# Side-chain swaps in a minibinder for a DUF4878 domain-containing protein

The target is a DUF4878 domain-containing protein from Umezawaea.

Target sequence: MAAIVVVVVTMTGGSAKSTADDFATELNKGKDANVSTLQSLTCKKDQAKVSEIKVNDPGSQGDEFKDVKTTFSVGEVVETGDTATAKLSLKVENVPEKYKDFVKDNSVTMKLAKEDGDWKICDTF

Starting binder: GESVEEIIRKAKRYLRIIRKLKKTESKIYQLYFSLFEEMIEELLEKAEKAKDEKEKEKYAEMLSDVQLFFEGFFPDDIIKKYEKEV

Computed backbone of the complex, before any changes:
């Protein structure tokens, strides 16, 4: 009886929020982000649009932006049947004072859909 | 001087490159491209509308710093990919 219950629990699957969160977590690895992981969270028709995401550390040597940190975060997630939307935001921190008026927080809406029973980023961007 | 006018010319070239990147690269990068586009556009506008040479030099210097930020943020091969198209 216990083994049957465990199998049922593990078969409930993920959520659109879980997929969106995993996507943002991978993006936040910066230069260490794994493209195959991002592609696995993306529907097949859009996987080719997910290119290798390699960014250098901001402000490498000797520039004004060396302490800047960018962070992706997931905001509101709305599921409607087999589709969903998730707000993806980029927050920019440690901007030098003289540049603060020129840096704006920004967001995009990610679209998600179920593909073969799994939530995937799809029709996004 | 050469440094102010060259900085402004480079800013205009980088805006063209960023706009092409927004059309052709992964939409995941869109938030990064928008960050740099907005910074460069606003600083370029301030430099071009500067009331005197000292103010123009101030915004050109800020543009130069942002251009280095942009160059250090993305691998050289991404920027080089589109340089020949602009």
């Amino acid at each position: 009886m216990a083994a049957i219950v465990v199998v049922v629990v593990t078969m409930t699957g993920g959520s659109a929020k879980s997929t969106a969160d995993d996507f943002a977590t991978e993006l936040n690895k910066g230069k260490d982000a794994n493209v195959s992981t991002l592609q696995s969270l993306t529907c097949k028709k859009d996987q080719a649009k997910v290119s290798e995401i390699k960014v250098n550390d901001p402000g490498s040597q000797g520039d004004e932006f060396k302490d800047v940190k960018t962070t992706f975060s997931v905001g509101e997630v709305v599921e409607t049947g087999d589709t969903a939307t998730a707000k993806l935001s980029l927050k920019v921190e440690n901007v030098p004072e003289k540049y603060k008026d020129f840096v704006k927080d920004n967001s995009v809406t990610m679209k998600l859909a179920k593909e073969d029973g799994d939530w995937k980023i799809c029709d996004t961007f | 001087g050469e440094s102010v006018e060259e900085i402004i010319r480079k800013a205009k070239r980088y805006l063209r490159i960023i706009r092409k990147l927004k059309k052709t690269e992964s939409k995941i990068y869109q938030l990064y491209f928008s960050l740099f586009e907005e910074m460069i556009e606003e600083l370029l506008e301030k430099a071009e509308k500067a009331k005197d040479e000292k103010e123009k030099e101030k915004y050109a210097e800020m543009l130069s710093d942002v251009q280095l930020f942009f160059e250090g943020f993305f691998p050289d091969d991404i920027i080089k990919k589109y340089e020949k198209e602009v």

Every structure and effect described here is predicted, and none rests on measured binding.

## The patch around the target's Phe102

Round 1 puts phenylalanine in place of the binder's Met62, and the computed result is far weaker binding. In the parent sequence, this helix 3 methionine rests against the target's Lys98, Tyr99 and Phe102. The variant cannot be placed reliably on the target, so the explanation is tentative: a flexible, unbranched chain may fit where a rigid ring does not.

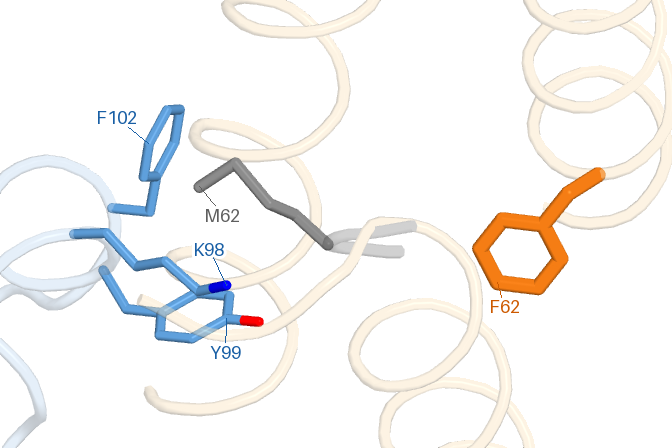
Phenylalanine (orange, as for all new side chains) in place of Met62 (gray, old), overlaid on the parent pose beside the target's Lys98, Tyr99 and Phe102 (blue). Here and below, any dashes link polar atoms that lie close in one sampled model; the discussion ignores those that don't recur across predictions.

Round 2 has arginine in place of the binder's Met39. Against the parent sequence, this variant is predicted to bind far more weakly. The helix 2 methionine touches the target's Phe65 and Val103, whereas arginine lies against Phe102 in a shifted pose, and the binder's Glu42 and Leu43 lose that ring. A charge probably suits this hydrophobic site poorly.

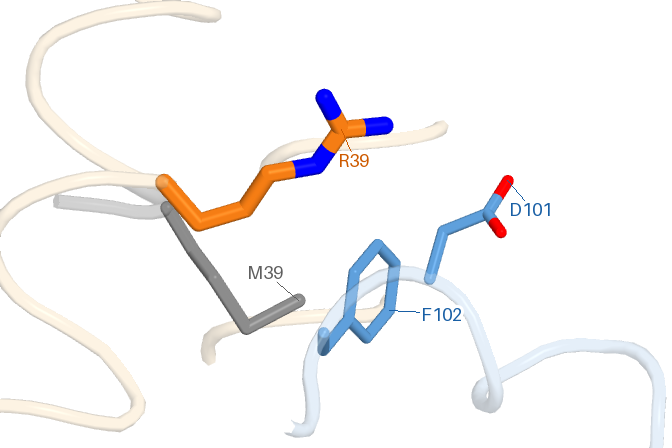
Arginine in place of Met39 near the target's Asp101 and Phe102, with the old binder overlaid on the new pose.

## Along the binder's second and third helices

Round 3 gives the binder arginine in place of both Lys27 and Glu38, and isoleucine in place of both Met62 and Pro75. By the model's reckoning, it is a much weaker binder. No dependable pose emerges. Lys27 and Glu38 only graze the target in the parent sequence and Pro75 meets the target's Lys54. Losing Met62 is a plausible cause, though it is not isolated here.

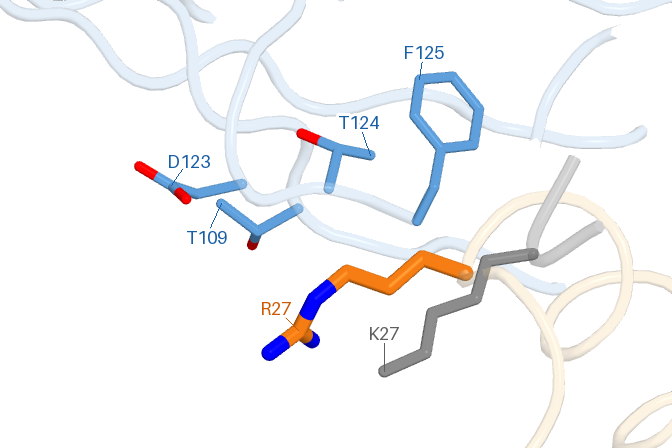
Arginine in place of Lys27, with the target's Thr109, Asp123, Thr124 and Phe125.

Round 4 places phenylalanine at the binder's Ile28, glycine at Ser34, tyrosine at Glu38 and serine at Asp65, leaving predicted binding about as it is. Phe28 trades the target's Phe23 for Ile53, Val55 and Phe72, and Tyr38 settles against its Phe102, Val103 and Lys104. Ser65 replaces a like-charge approach to the target's Glu64 with a hydrogen bond, but gives up the bond to Tyr99. Gains and losses may cancel, and the starting binder remains the parent sequence.

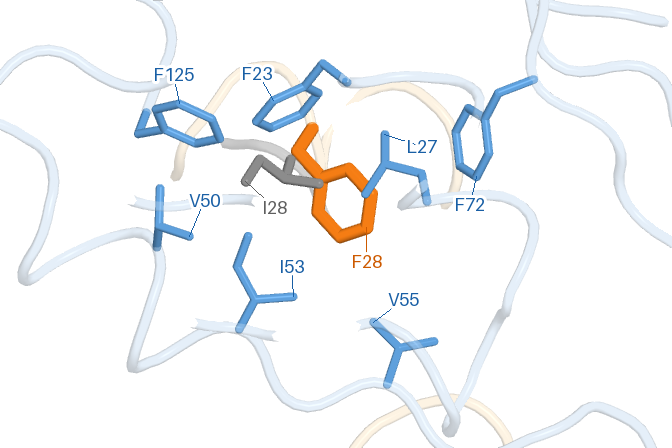
Phenylalanine in place of Ile28 among the target's Phe23, Leu27, Ile53, Val55, Phe72 and Phe125.

Round 5 tests glycine in place of the binder's Glu42, for which the computation gives tighter binding. Glutamate leans on the target's Phe102, which glycine hardly reaches, while the binder's Leu43 gains the target's Tyr99. Removing an acidic side chain from beside an aromatic patch may let the helix seat better, although the contacts do not establish this. The variant becomes the parent sequence.

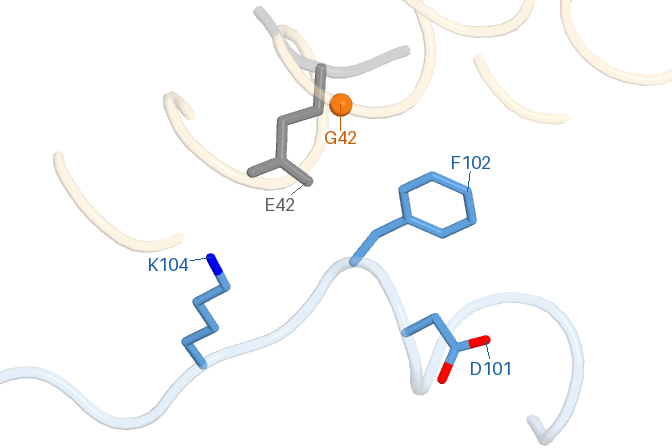
Glycine in place of Glu42 near the target's Asp101, Phe102 and Lys104.

Round 6 gives the binder lysine in place of Tyr29, asparagine in place of Ser34, leucine in place of Phe69 and valine in place of Phe73. Compared with the parent sequence, it is expected to bind more tightly. Lys29 hydrogen-bonds to the target's backbone at Glu52 rather than Lys54, and Asn34 adds a hydrogen bond to the target's Asn106. Leu69 reaches the target's Pro58, while Val73 gains Val55 and a backbone bond with Asn56. The smaller side chains may let helix 3 sit closer, but no swap can be credited alone. All four are carried forward.

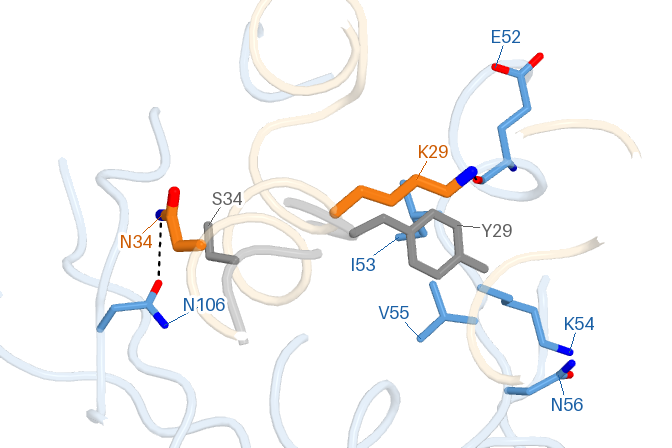
Lysine in place of Tyr29 and asparagine in place of Ser34, with the target's Glu52 to Asn56 and Asn106.

Round 7 combines valine in place of the binder's Ile28, phenylalanine in place of Tyr32, asparagine in place of Glu38 and arginine in place of Lys46. The model rates it about as good a binder as the parent sequence, which is retained. Val28 loses the target's Phe23 and Met110, and Asn38 loses a salt bridge to its Lys104. Phe32 keeps the ring contacts without the hydrogen bond to the target's Thr70, and Arg46 still meets Phe102. Neither lost polar link appears essential.

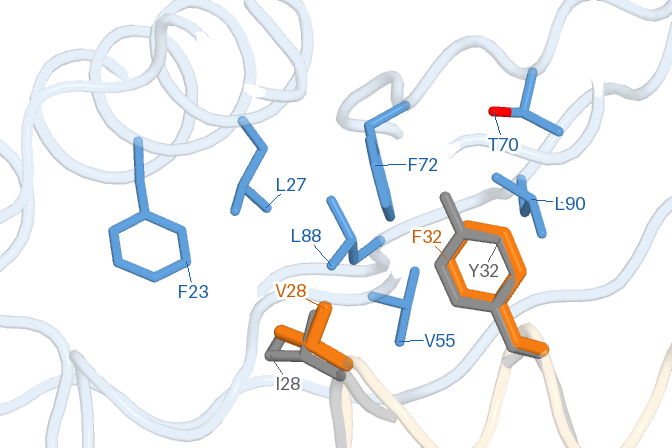
Valine in place of Ile28 and phenylalanine in place of Tyr32, with the target's Phe23, Leu27, Val55, Thr70, Phe72 and Leu90.

## The Phe102 patch and its margins

Round 8 puts glutamate at the binder's Leu35, lysine at Met39, valine at Leu43 and threonine at Lys46, and greatly weakens predicted binding. The model finds no convincing pose. In the parent sequence, Leu35 covers the target's Val92, and the other three lie on its Tyr99, Phe102 and Val103 patch. Introducing two charges against hydrophobic surface is a likely cause.

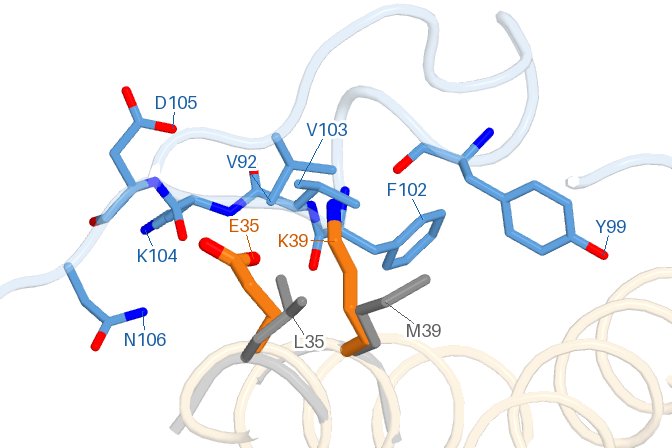
Lysine in place of Met39 and glutamate in place of Leu35, overlaid on the parent pose near the target's Val92, Tyr99, Phe102 and Val103.

Round 9 uses isoleucine in place of the binder's Leu43, and computed binding is essentially unaltered. Both isomers contact the target's Tyr99 and Phe102, so similar size and hydrophobicity seem sufficient. The swap is not kept.

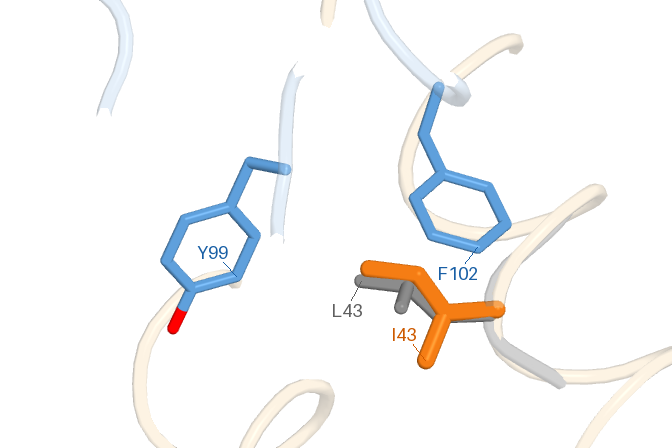
Isoleucine in place of Leu43 beside the target's Tyr99 and Phe102.

Round 10 has phenylalanine in place of the binder's Lys58. Variant and parent sequence are predicted to bind about equally. Neither side chain at this helix 3 position holds a contact with the target, and lysine stays.

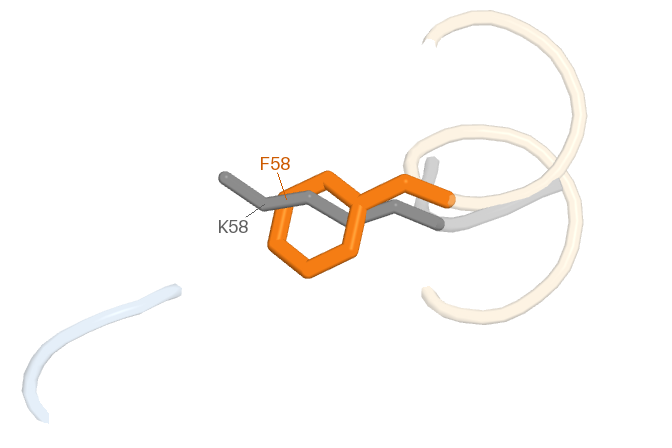
Phenylalanine in place of Lys58, with no target residue near enough to draw.

Round 11 isolates asparagine in place of the binder's Glu38. In the model, it binds about as well as the parent sequence. The salt bridge to the target's Lys104 disappears, and asparagine only brushes Phe102 and Lys104. The bridge seems to contribute little, perhaps because water competes for it. The parent sequence is unchanged.

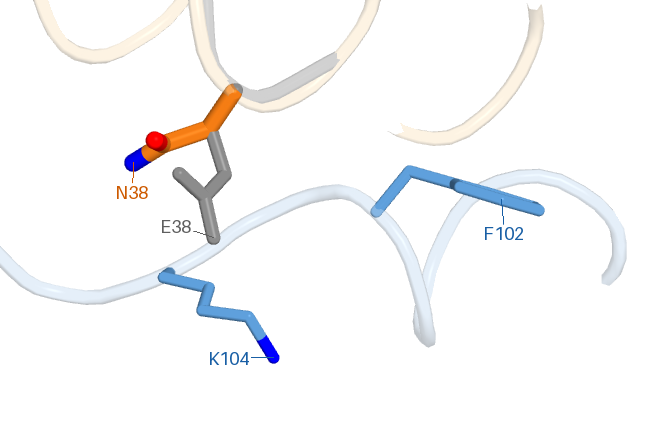
Asparagine in place of Glu38 near the target's Phe102 and Lys104.

## The binder's helix ends, loops and outlying positions

Round 12 introduces tryptophan in place of both Ser26 and Met39 of the binder, methionine in place of Lys27 and leucine in place of Gly72. Together they weaken predicted binding. Trp26 adds the target's Glu52 and Ile53, Trp39 adds its Phe65 and Val95, and Met27 reaches its Phe23, Leu88 and Met110. However, position 27 loses hydrogen bonds to the target's backbone at Thr109 and Thr124, and position 72 loses one to Gln61. The added bulk may displace well-fitted neighbours, since the binder's Ile28 and Lys29 also shed contacts.

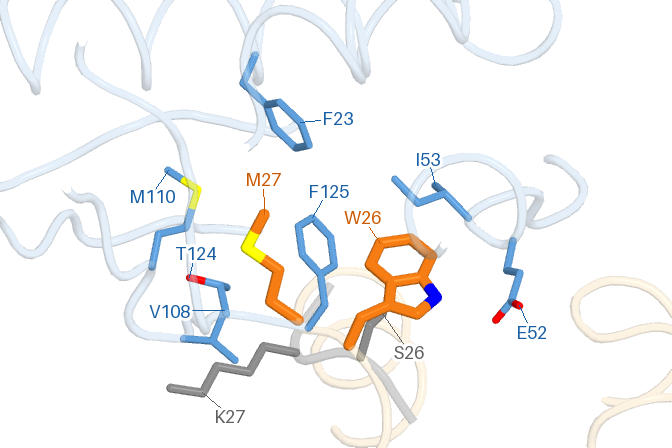
Methionine in place of Lys27 and tryptophan in place of Ser26, with the target's Phe23, Glu52, Ile53, Met110, Thr124 and Phe125.

Round 13 places phenylalanine at the binder's Leu31, isoleucine at Glu38, glycine at Leu43 and aspartate at Phe74. Computed binding is far weaker, and the pose is left uncertain. In the parent sequence, Leu31 nestles among the target's Phe72, Leu88, Leu90 and Val108, Leu43 covers its Tyr99 and Phe102, and Phe74 meets its Val55. Crowding the first site, emptying the second or charging the third could each be responsible.

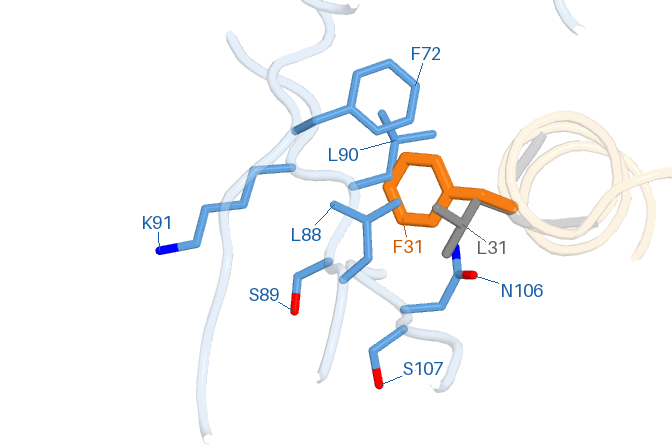
Phenylalanine in place of Leu31, overlaid on the parent pose among the target's Phe72, Leu88, Leu90 and Asn106.

Round 14 gives the binder asparagine in place of Glu38, leucine in place of Ala47, glutamate in place of Asp52 and methionine in place of Phe70. Predicted binding matches that of the parent sequence closely, and nothing is carried forward. Asn38 again gives up the bridge to the target's Lys104, and the other positions have no lasting target contact before or after.

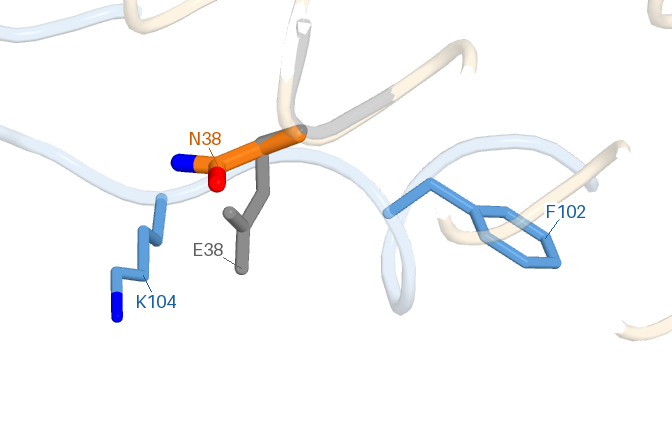
Asparagine in place of Glu38, with the target's Phe102 and Lys104.

Round 15 tests valine in place of the binder's Ile17. By the model's estimate, it is about as good a binder as the parent sequence. This helix 1 position stays off the target with either side chain, and isoleucine is retained.

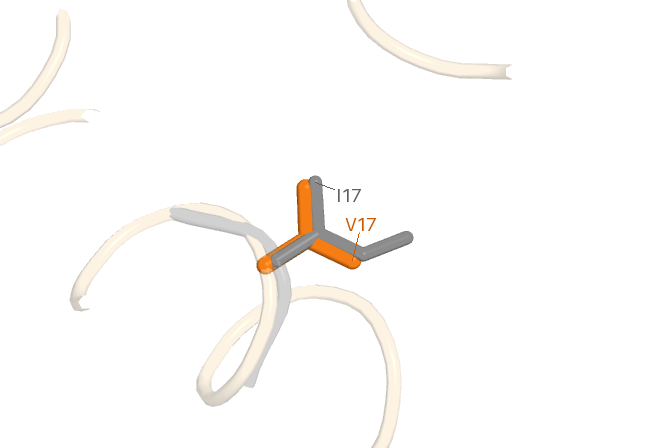
Valine in place of Ile17, with no target residue within drawing range.

## The hydrophobic face of the binder's second helix

Round 16 puts proline at the binder's Glu38, phenylalanine at both Met39 and Leu69, and leucine at Phe74, sharply weakening predicted binding. Phe39 keeps the methionine's partners, but Phe69 loses the target's Gln61, Leu74 loses its Val55, and the binder's Tyr32 parts from its Thr70. Pro38 gives up the salt bridge and, lacking a backbone NH, may distort helix 2, although its share cannot be separated.

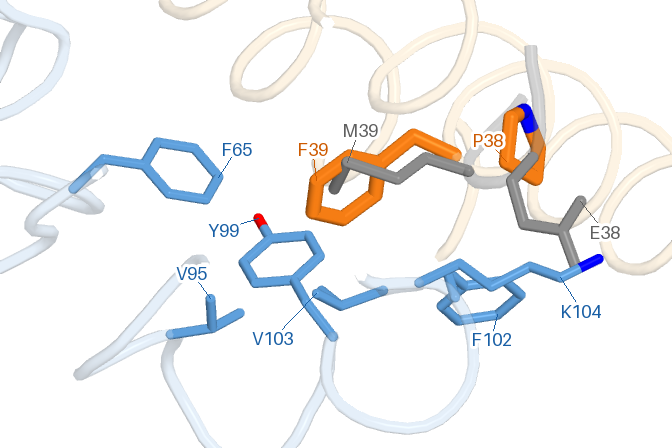
Phenylalanine in place of Met39 and proline in place of Glu38, with the target's Phe65, Tyr99, Phe102, Val103 and Lys104.

Round 17 has tyrosine in place of the binder's Leu31, and the computation gives far weaker binding. Tyrosine occupies the same pocket and hydrogen-bonds to the backbone of the target's Leu88, but the backbone bond to its Asn106 is lost. The binder's Lys27 also loses its bonds to the target's Thr109 and Thr124. An aromatic ring seems too large here, which would also fit round 13.

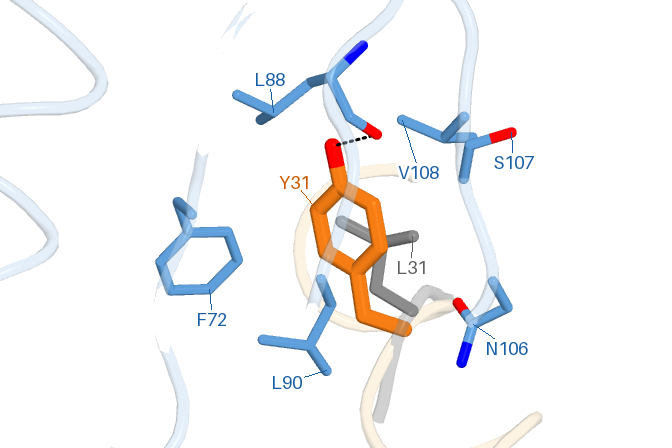
Tyrosine in place of Leu31 among the target's Phe72, Leu88, Leu90, Asn106, Ser107 and Val108.

Round 18 gives the binder valine in place of both Leu35 and Met62, tyrosine in place of Leu43 and isoleucine in place of Phe74. Relative to the parent sequence, it is predicted to bind far more weakly. Val35, Val62 and Ile74 lose their hold on the target's Val92, Phe102 and Val55, respectively. Tyr43 hydrogen-bonds to the target's backbone at Lys98, Tyr99 and Asp101, but this apparently cannot offset the lost packing.

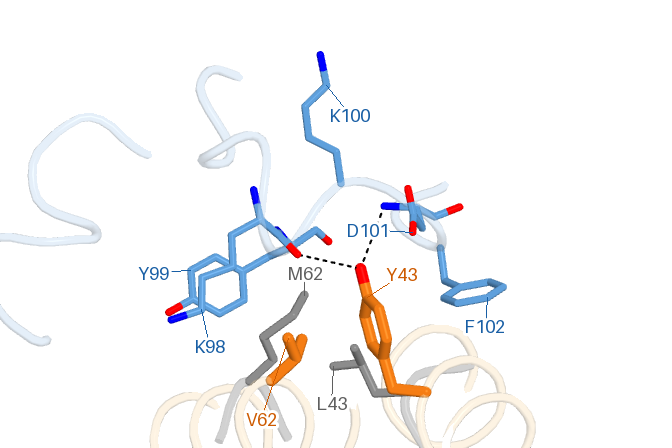
Tyrosine in place of Leu43 and valine in place of Met62, with the target's Lys98 to Phe102.

## What the target wants from a binder

The best design overall comes from round 6. It carries Lys29, Asn34, Gly42, Leu69 and Val73, has a confidently modelled interface, and is predicted to bind more tightly than the starting binder.

Final binder: GESVEEIIRKAKRYLRIIRKLKKTESKIKQLYFNLFEEMIEGLLEKAEKAKDEKEKEKYAEMLSDVQLLFEGVFPDDIIKKYEKEV

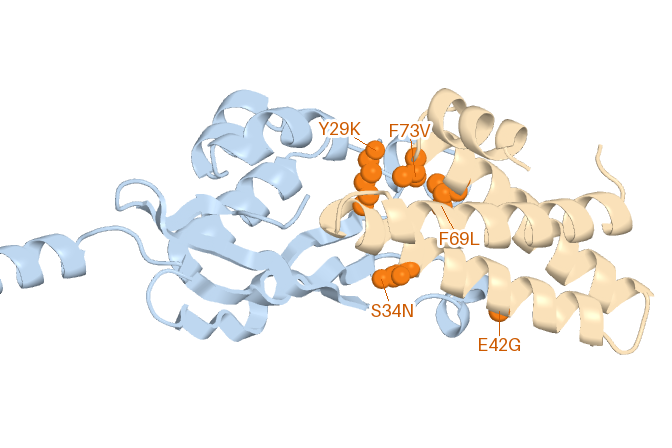
The final complex, with the target pale blue, the binder pale orange and side chains that differ from the start as orange spheres.

The predictions favor a well-fitted hydrophobic face on helix 2. The binder's Leu31 suits the pocket formed by the target's Phe72, Leu88, Leu90 and Val108. Beside it, binder position 28 appears to accept several hydrophobic side chains, position 32 works with tyrosine or phenylalanine, and Leu35 covers the target's Val92.

Over the target's Tyr99 and Phe102 patch, the model prefers the binder's methionines at 39 and 62, leucine or isoleucine at 43, and glycine over glutamate at 42. The binder's Lys29, Asn34, Leu69 and Val73 are favored as a group, and its Lys27 and Phe74 are worth keeping, though neither is tested alone. The salt bridge from the binder's Glu38 appears dispensable, and the swaps tried away from the interface make little difference.

The predictions argue against aromatic rings at binder positions 31 and 62 and a charge at 39. Less directly, they also disfavor charged or shorter side chains at 35 and 74, and proline within helix 2. Extra bulk or new hydrogen bonds bring no predicted benefit where they displace contacts that already fit.